A tryptophan on a helix is the most distinctive residue of this site, which also takes in a neighboring histidine-glycine-serine loop. The target is a DUF1233 family excisionase from Alkalinema sp. RU_4_3, possibly just one domain of it, and the binder is an antibody Fv.

Target sequence: MNRDLMRGSEVRALLGISKKTLQRYRDDDWHEGIHYFKPKQQCYYNRPLIEDWIRNHGSDPAAHQRAMEAWLKANQTQKRSRG

Starting design: VH: EVQLVESGGGLVQPGGSLRLSCAASGFDLSIYGAHWVRQAPGKGLEWVGWIQPIIGGTDYADSVKGRFTISADTSKNTAYLQMNSLRAEDTAVYYCARAGQGFKYWGQGTLVTVSS VL: DIQMTQSPSSLSASVGDRVTITCRASQDISSFLAWYQQKPGKAPKLLIYSASSLRSGVPSRFSGSGSGTDFTLTISSLQPEDFATYYCQQYERQPFTFGQGTKVEIK

In silico complex, binder last:
């Protein structure tokens, strides 16, 4: 598994949170396709963006919004280069 | 079920000190952080500062820097505002609020009156 | 620091009126703007974030618009419970700053 993707147990260990709290973050704070992904009903989590969220969502929410946009642009650029 | 409760306000003389508490429930204060916002009687809102314990982050408005200190006890899920060298212009209702895009959750506020 | 200027400072209106409040930032804040409602003796209540995103549970008669430096809060049909003071707040960068407030009073 790429170090940039986490499973739910790794996120819970990183943040010291319960499964219920992890679901609350998906429901209330995080966006599917950005912070986490659900291929075939299993959740994988975007480590760089979750770490940025931890750092910035309280102090500098604009910085986190810009980090999400930069990640999407980089992923979109990779898709175009397959051309 | 997200709740913040401020306490510790009261009457204090100029130059005095006071410590406010913000007890959080329904969320992990260490991860979300908290902001302090104050409102002088009949006036608007002024941001005072913030803490986010998981990253060791704090910062303060210039009007209080050097006099106020924000800390937290993560085992109690509680933030603190230590106010020193108090002045009459520090008289306000002090709120704590949960960090995020806009302040979605606020406490009820606690009144600090600085008067001779 | 980014100064936030609200207009008007106060207004009188009747139930059913359309009310518009404006907020101008001294610098470009993109869409990083929130609107709050505050009633006497109560904490502020978040209505809108990201300039136009309505907080869950806030009535649809409230709407926000704008980006950059000019922002608007609209109440499409004023209700008795909407008589309050309204604040804008930028969160593009610290220190976060609020407008002076707009008091909406019954006519």

All structures and binding changes here are computational predictions, not observations. H: and L: mark the binder's heavy and light chains, each numbered sequentially, and unprefixed residues belong to the target. Each trial is compared with the parent sequence, the best design so far.

Problem: What does L:F96→L in CDR-L3 do?

Solution: Predicted affinity is far lower. The phenylalanine only grazes G58, S59 and P61, and the variant has no reliable pose. Such light contacts do not explain the loss, though the ring may support the surrounding binder loops.

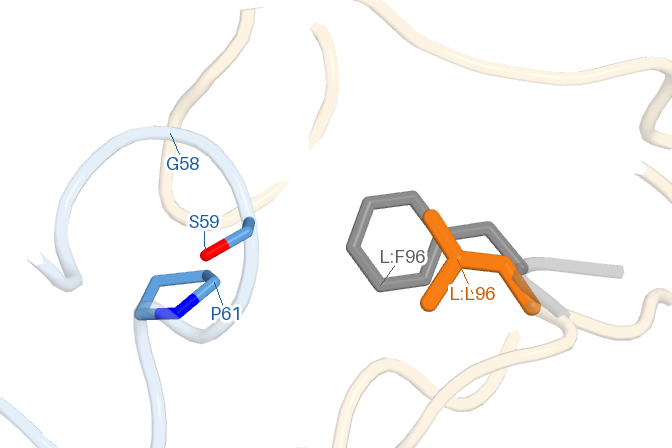
L:F96→L near G58, S59 and P61, with the old side chain gray, the new one orange and target residues blue. Throughout, dashed lines are the polar contacts of just the one model drawn; the text goes by what most predictions agree on, which may be fewer bonds.

Problem: How do H:Y32→V in CDR-H1 and L:Y91→V in CDR-L3 fare together?

Solution: Computed binding goes down. H:Y32 lies against Y25, W53 and H57 and hydrogen-bonds to D29, while L:Y91 rests on P61. Short valines probably cannot reach as far, but the variant's pose is uncertain and neither replacement can be singled out.

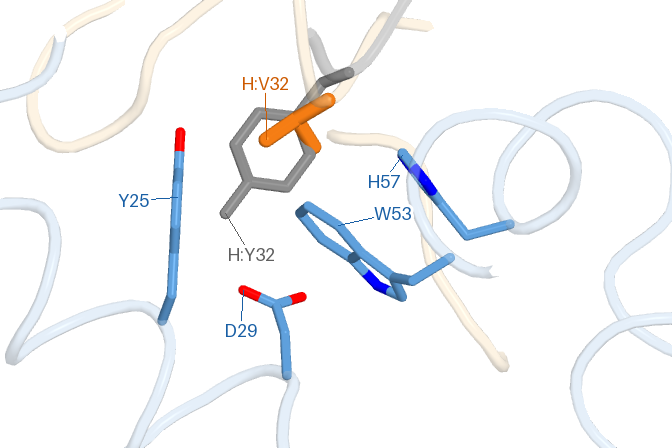
H:Y32→V with Y25, D29, W53 and H57.

Problem: What follows from L:F32→W in CDR-L1?

Solution: It is predicted to weaken binding greatly. The phenylalanine sits against helical A62, Q65 and R66. Tryptophan may be too bulky there, although no dependable pose is available to show it.

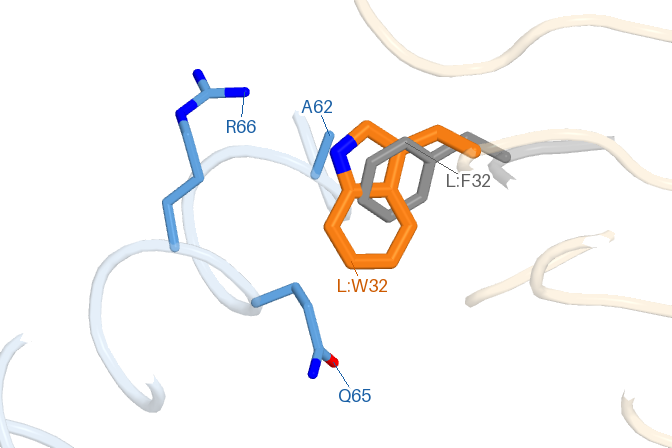
L:F32→W beside A62, Q65 and R66.

Problem: What is the effect of H:A99→L in CDR-H3?

Solution: The replacement is computed to be favorable and enters the parent sequence. Alanine contacts only G58, whereas leucine also reaches S59 and P61. The larger nonpolar side chain probably fills spare room against the target loop.

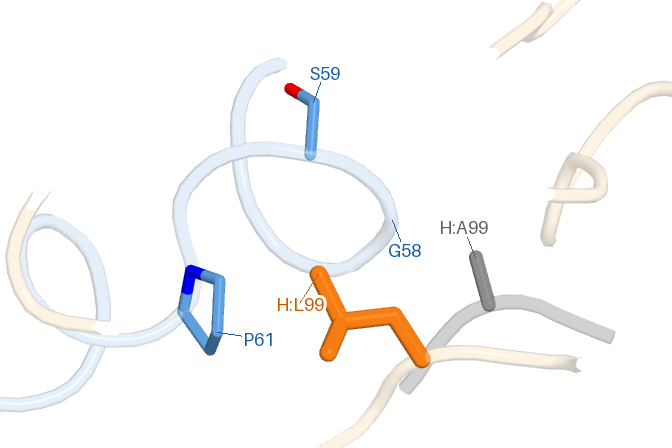
H:A99→L with G58, S59 and P61.

Problem: What happens with H:Y32→K in CDR-H1 plus H:Q52→K in CDR-H2?

Solution: Predicted affinity is higher, and both are carried forward. H:K32 keeps the tyrosine's contacts with Y25, W53 and H57 and turns the D29 hydrogen bond into a salt bridge. H:Q52 bonds to the backbone of I54 alone, while H:K52 adds those of R55 and H57, plausibly because its amine suits the free carbonyls at a helix end. H:I31 gains L15 but loses its backbone bond to H57. The credit belongs to the pair.

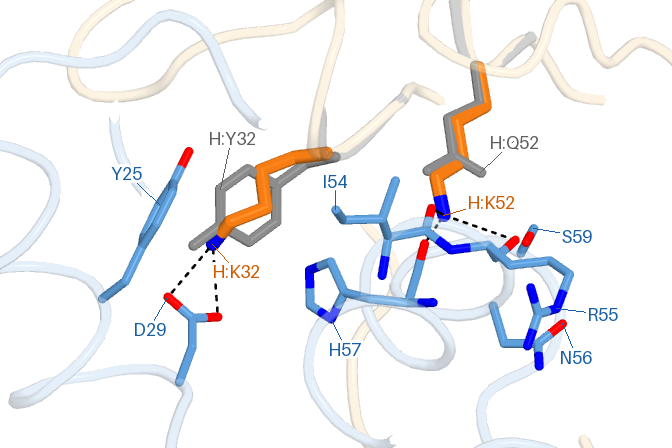
H:Y32→K and H:Q52→K with Y25, D29, I54, R55 and H57.

Problem: How does H:I55→F in CDR-H2 combine with H:Q101→Y in CDR-H3?

Solution: The variant is expected to be a weaker binder. H:F55 presses on I54 and R55, which the isoleucine only brushes. H:Y101 lies against P61 and Q65 but gives up the glutamine's hydrogen bond to Q65. H:I31 trades L15 for I54, which H:I54 also contacts. The added packing may not repay these losses.

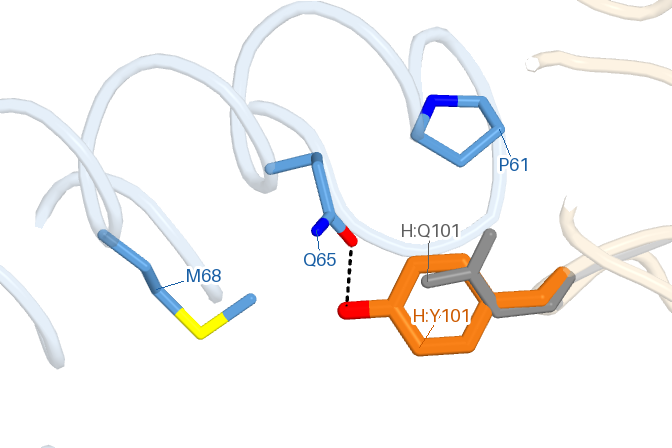
H:Q101→Y near P61, Q65 and M68.

Problem: What does L:E92→L in CDR-L3 change?

Solution: Computed binding goes down sharply. The salt bridge to R66 disappears, and leucine merely skims D60, A62 and R66. Heavy-chain contacts also shift, with losses at L15, W53 and Q65 and gains at I54 and H57. The charge pair probably helps anchor the whole arrangement.

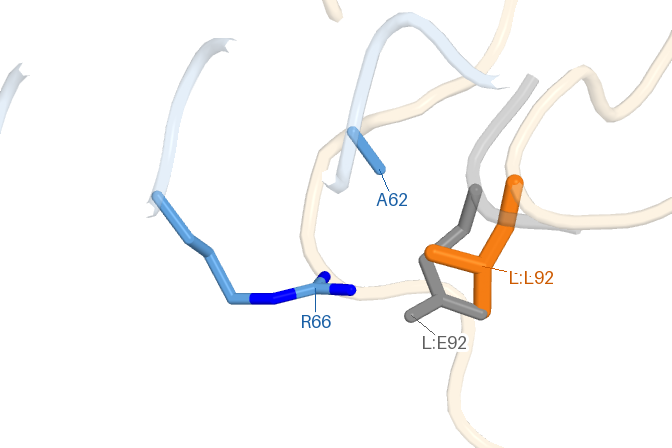
L:E92→L beside A62 and R66.

Problem: Does H:D28→N in CDR-H1 matter?

Solution: Predicted affinity is about the same, and the parent sequence stays. Both side chains just graze Y25, so the negative charge seems to count for little.

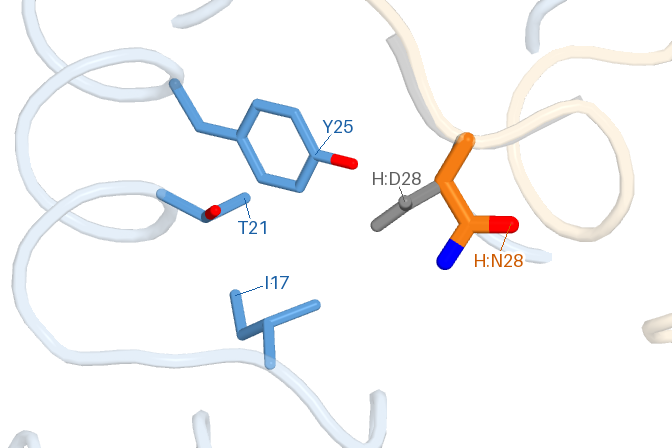
H:D28→N near I17, T21 and Y25.

Problem: What comes of pairing L:F32→N with L:F96→I?

Solution: The pair is computed to be unfavorable. L:N32 keeps A62 but loses Q65, and L:I96 gives up the ring's faint contact with S59 and P61. H:I54 gains contact with the target's I54. Losing either aromatic ring could be responsible.

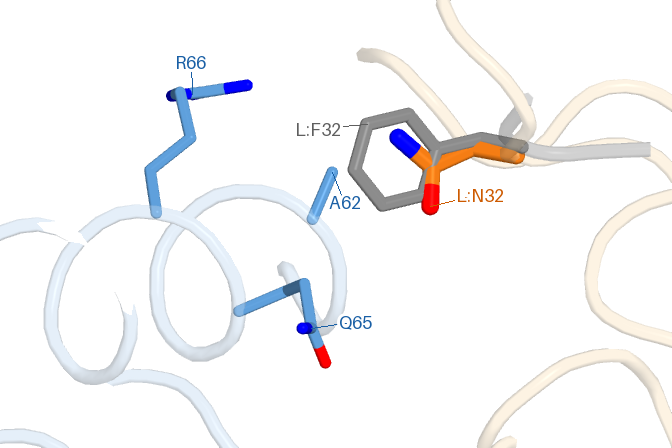
L:F32→N with A62, Q65 and R66.

Problem: And L:F32→Q on its own?

Solution: It is predicted to weaken binding. Glutamine likewise holds A62 and loses Q65, while H:I31 leaves L15. A flexible amide apparently covers this helix less well than a flat phenyl ring.

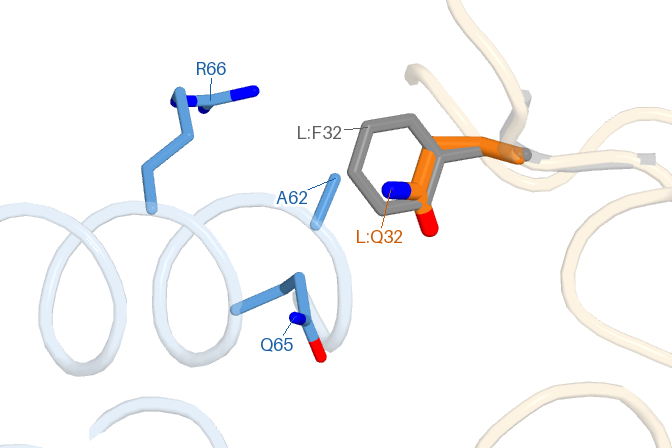
L:F32→Q with A62, Q65 and R66.

Problem: How does L:F32→N fare alongside L:E92→I?

Solution: This is expected to be a much weaker binder. It removes both the ring against A62 and Q65 and the charge that pairs with R66. The pose is uncertain, but the result fits the earlier losses at both positions.

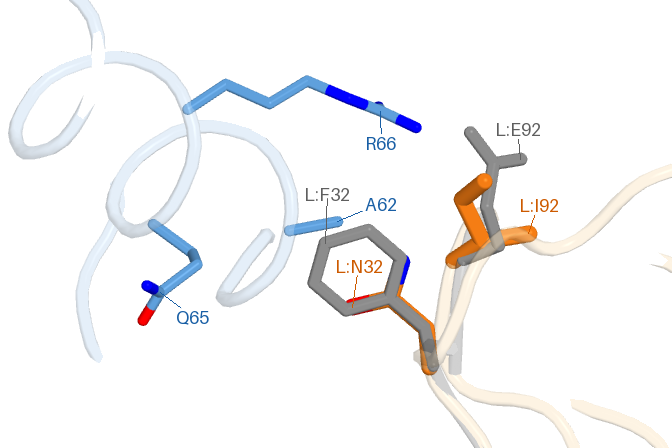
L:F32→N and L:E92→I laid onto the parent sequence's pose, with A62, Q65 and R66.

Problem: What do H:I31→F in CDR-H1 and L:Y91→F in CDR-L3 do together?

Solution: Predicted affinity is lower. H:F31 keeps L15 and reaches I17 but leaves Y25 and W53, and H:K32 also loses Y25. L:F91 still rests on P61. The disturbed heavy-chain contacts are a plausible cause, though the missing tyrosine hydroxyl may also matter.

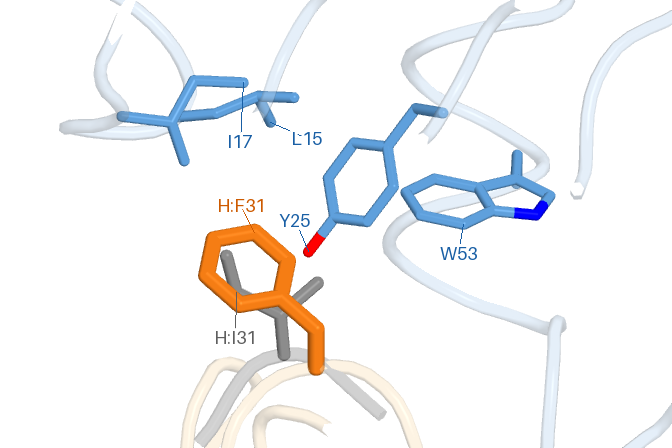
H:I31→F among L15, I17, Y25 and W53.

Problem: What does H:I55→V do in CDR-H2?

Solution: Computed binding holds roughly level, so it is not kept. Isoleucine brushes I54, R55 and S59, while valine settles against I54. Either branched nonpolar side chain seems adequate.

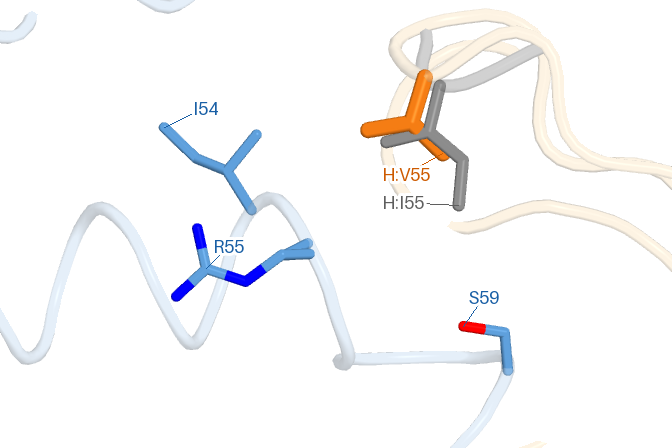
H:I55→V near I54, R55 and S59.

Problem: How does H:D28→I in CDR-H1 fare?

Solution: It is predicted to strengthen binding and joins the parent sequence. Aspartate grazes only Y25, while isoleucine lightly touches I17 and T21 too. H:I54 gains contact with the target's I54, and H:Q101 loses its bond to Q65. Since asparagine made no difference, nonpolar surface is a likelier reason than charge removal, though the contacts are faint.

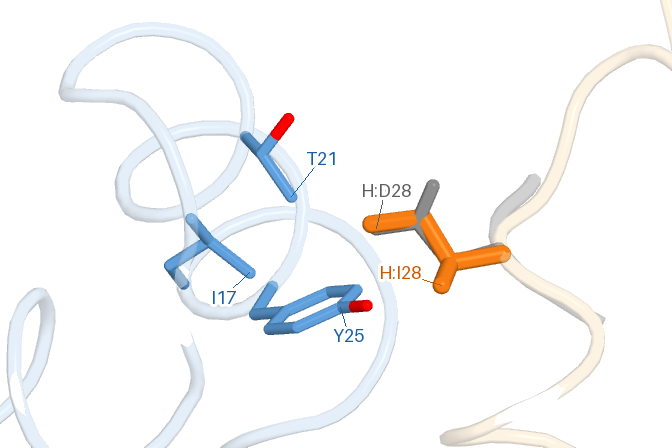
H:D28→I near I17, T21 and Y25.

Problem: What is the effect of H:G56→D in CDR-H2?

Solution: Predicted affinity is essentially unchanged, and the glycine stays. Neither residue makes lasting contact with the target, so the new charge seems to have no partner.

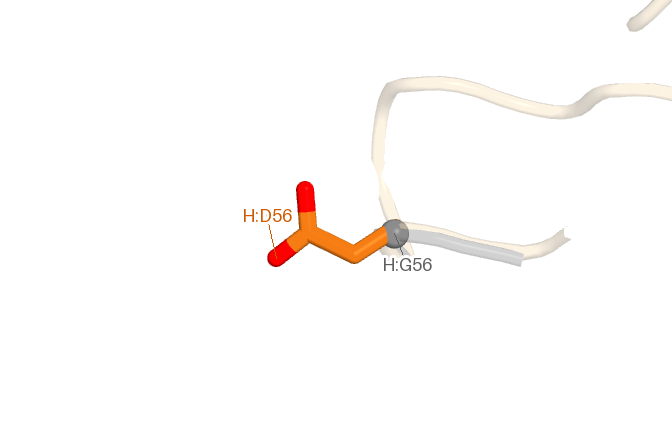
H:G56→D, with no target residue close enough to draw.

Problem: What follows from H:I54→V in CDR-H2 with L:F32→H in CDR-L1?

Solution: Computed binding goes down. H:V54 preserves the contact with the target's I54, but L:H32 keeps only A62 and loses Q65. This echoes the other polar replacements of L:F32, although the two changes are not separated.

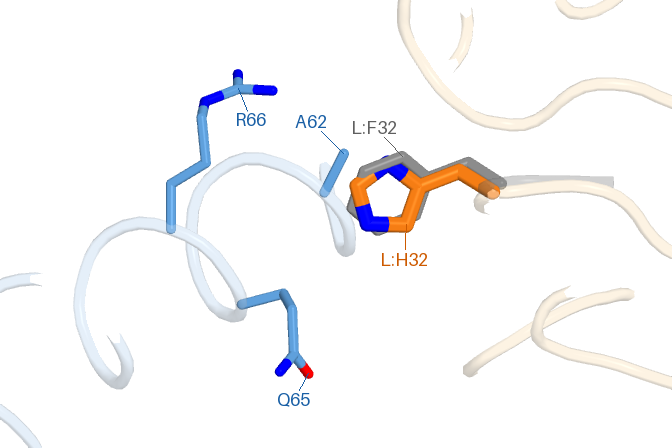
L:F32→H with A62, Q65 and R66.

Problem: What happens when H:G56→D is combined with L:F96→Y?

Solution: The pair is computed to be neutral and is not adopted. H:D56 again has no steady partner. L:Y96 turns a faint touch on S59 into a hydrogen bond to its backbone, and H:K52 also bonds to S59, but H:L99 loses its contact there. These changes may cancel. Tolerance of tyrosine, unlike leucine, suggests that the ring matters.

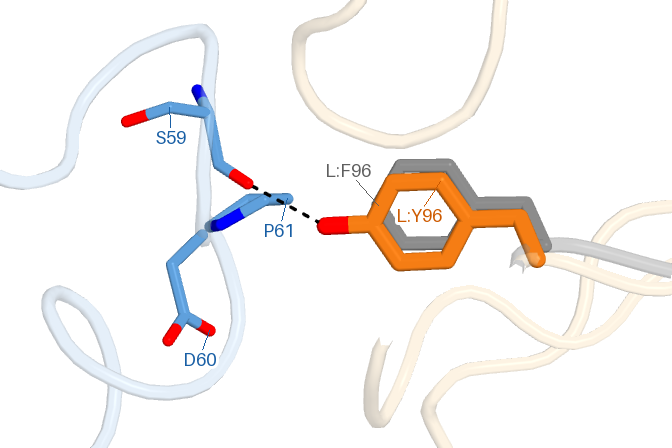
L:F96→Y beside S59, D60 and P61.

Problem: Does H:T58→S in CDR-H2 make a difference?

Solution: Computed binding stays about the same, and the threonine remains. Neither side chain engages the target steadily, so the methyl group seems dispensable.

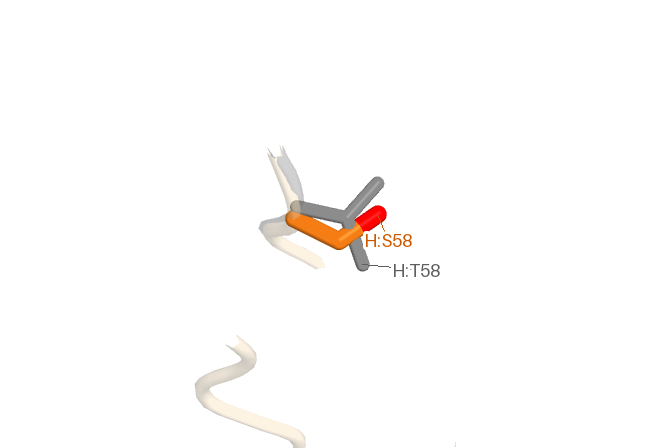
H:T58→S, with no target residue close enough to draw.

The best design carries H:D28→I, H:Y32→K, H:Q52→K and H:A99→L, with the light chain unchanged. Its interface is modelled with confidence, and its predicted affinity is far higher than the starting design's.

Final design: VH: EVQLVESGGGLVQPGGSLRLSCAASGFILSIKGAHWVRQAPGKGLEWVGWIKPIIGGTDYADSVKGRFTISADTSKNTAYLQMNSLRAEDTAVYYCARLGQGFKYWGQGTLVTVSS VL: DIQMTQSPSSLSASVGDRVTITCRASQDISSFLAWYQQKPGKAPKLLIYSASSLRSGVPSRFSGSGSGTDFTLTISSLQPEDFATYYCQQYERQPFTFGQGTKVEIK

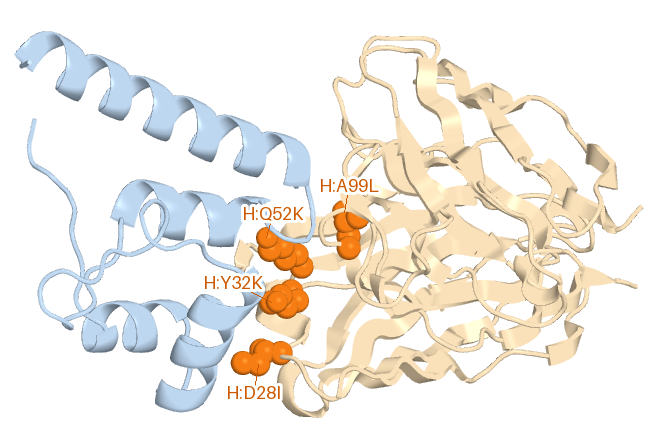
The final complex, with the target pale blue, the binder pale orange and side chains that differ from the start as orange spheres.

For this target, the predictions favor a charged partner on each side of the site: H:K32 for D29 and L:E92 for R66. Between them, they favor H:K52 bonding to the backbone of I54, R55 and H57, as tested together with H:K32, and leucine at H:99 against G58, S59 and P61. H:H35, H:W50 and L:Q94 also hold that loop but were never varied.

Branched nonpolar side chains suit H:28 and H:31 near I17, L15 and W53, and H:54 and H:55 beside I54. The light chain does best with its rings retained: phenylalanine at L:32 against A62 and Q65, tyrosine at L:91 on P61, and phenylalanine or tyrosine at L:96.

The predictions argue against a larger or polar residue at L:32, a nonpolar one at L:92 and an aliphatic one at L:96. New aromatic rings at H:31, H:55 and H:101 also look unpromising, though each was tried only in a pair, while the replacements at H:56 and H:58 offer no predicted gain.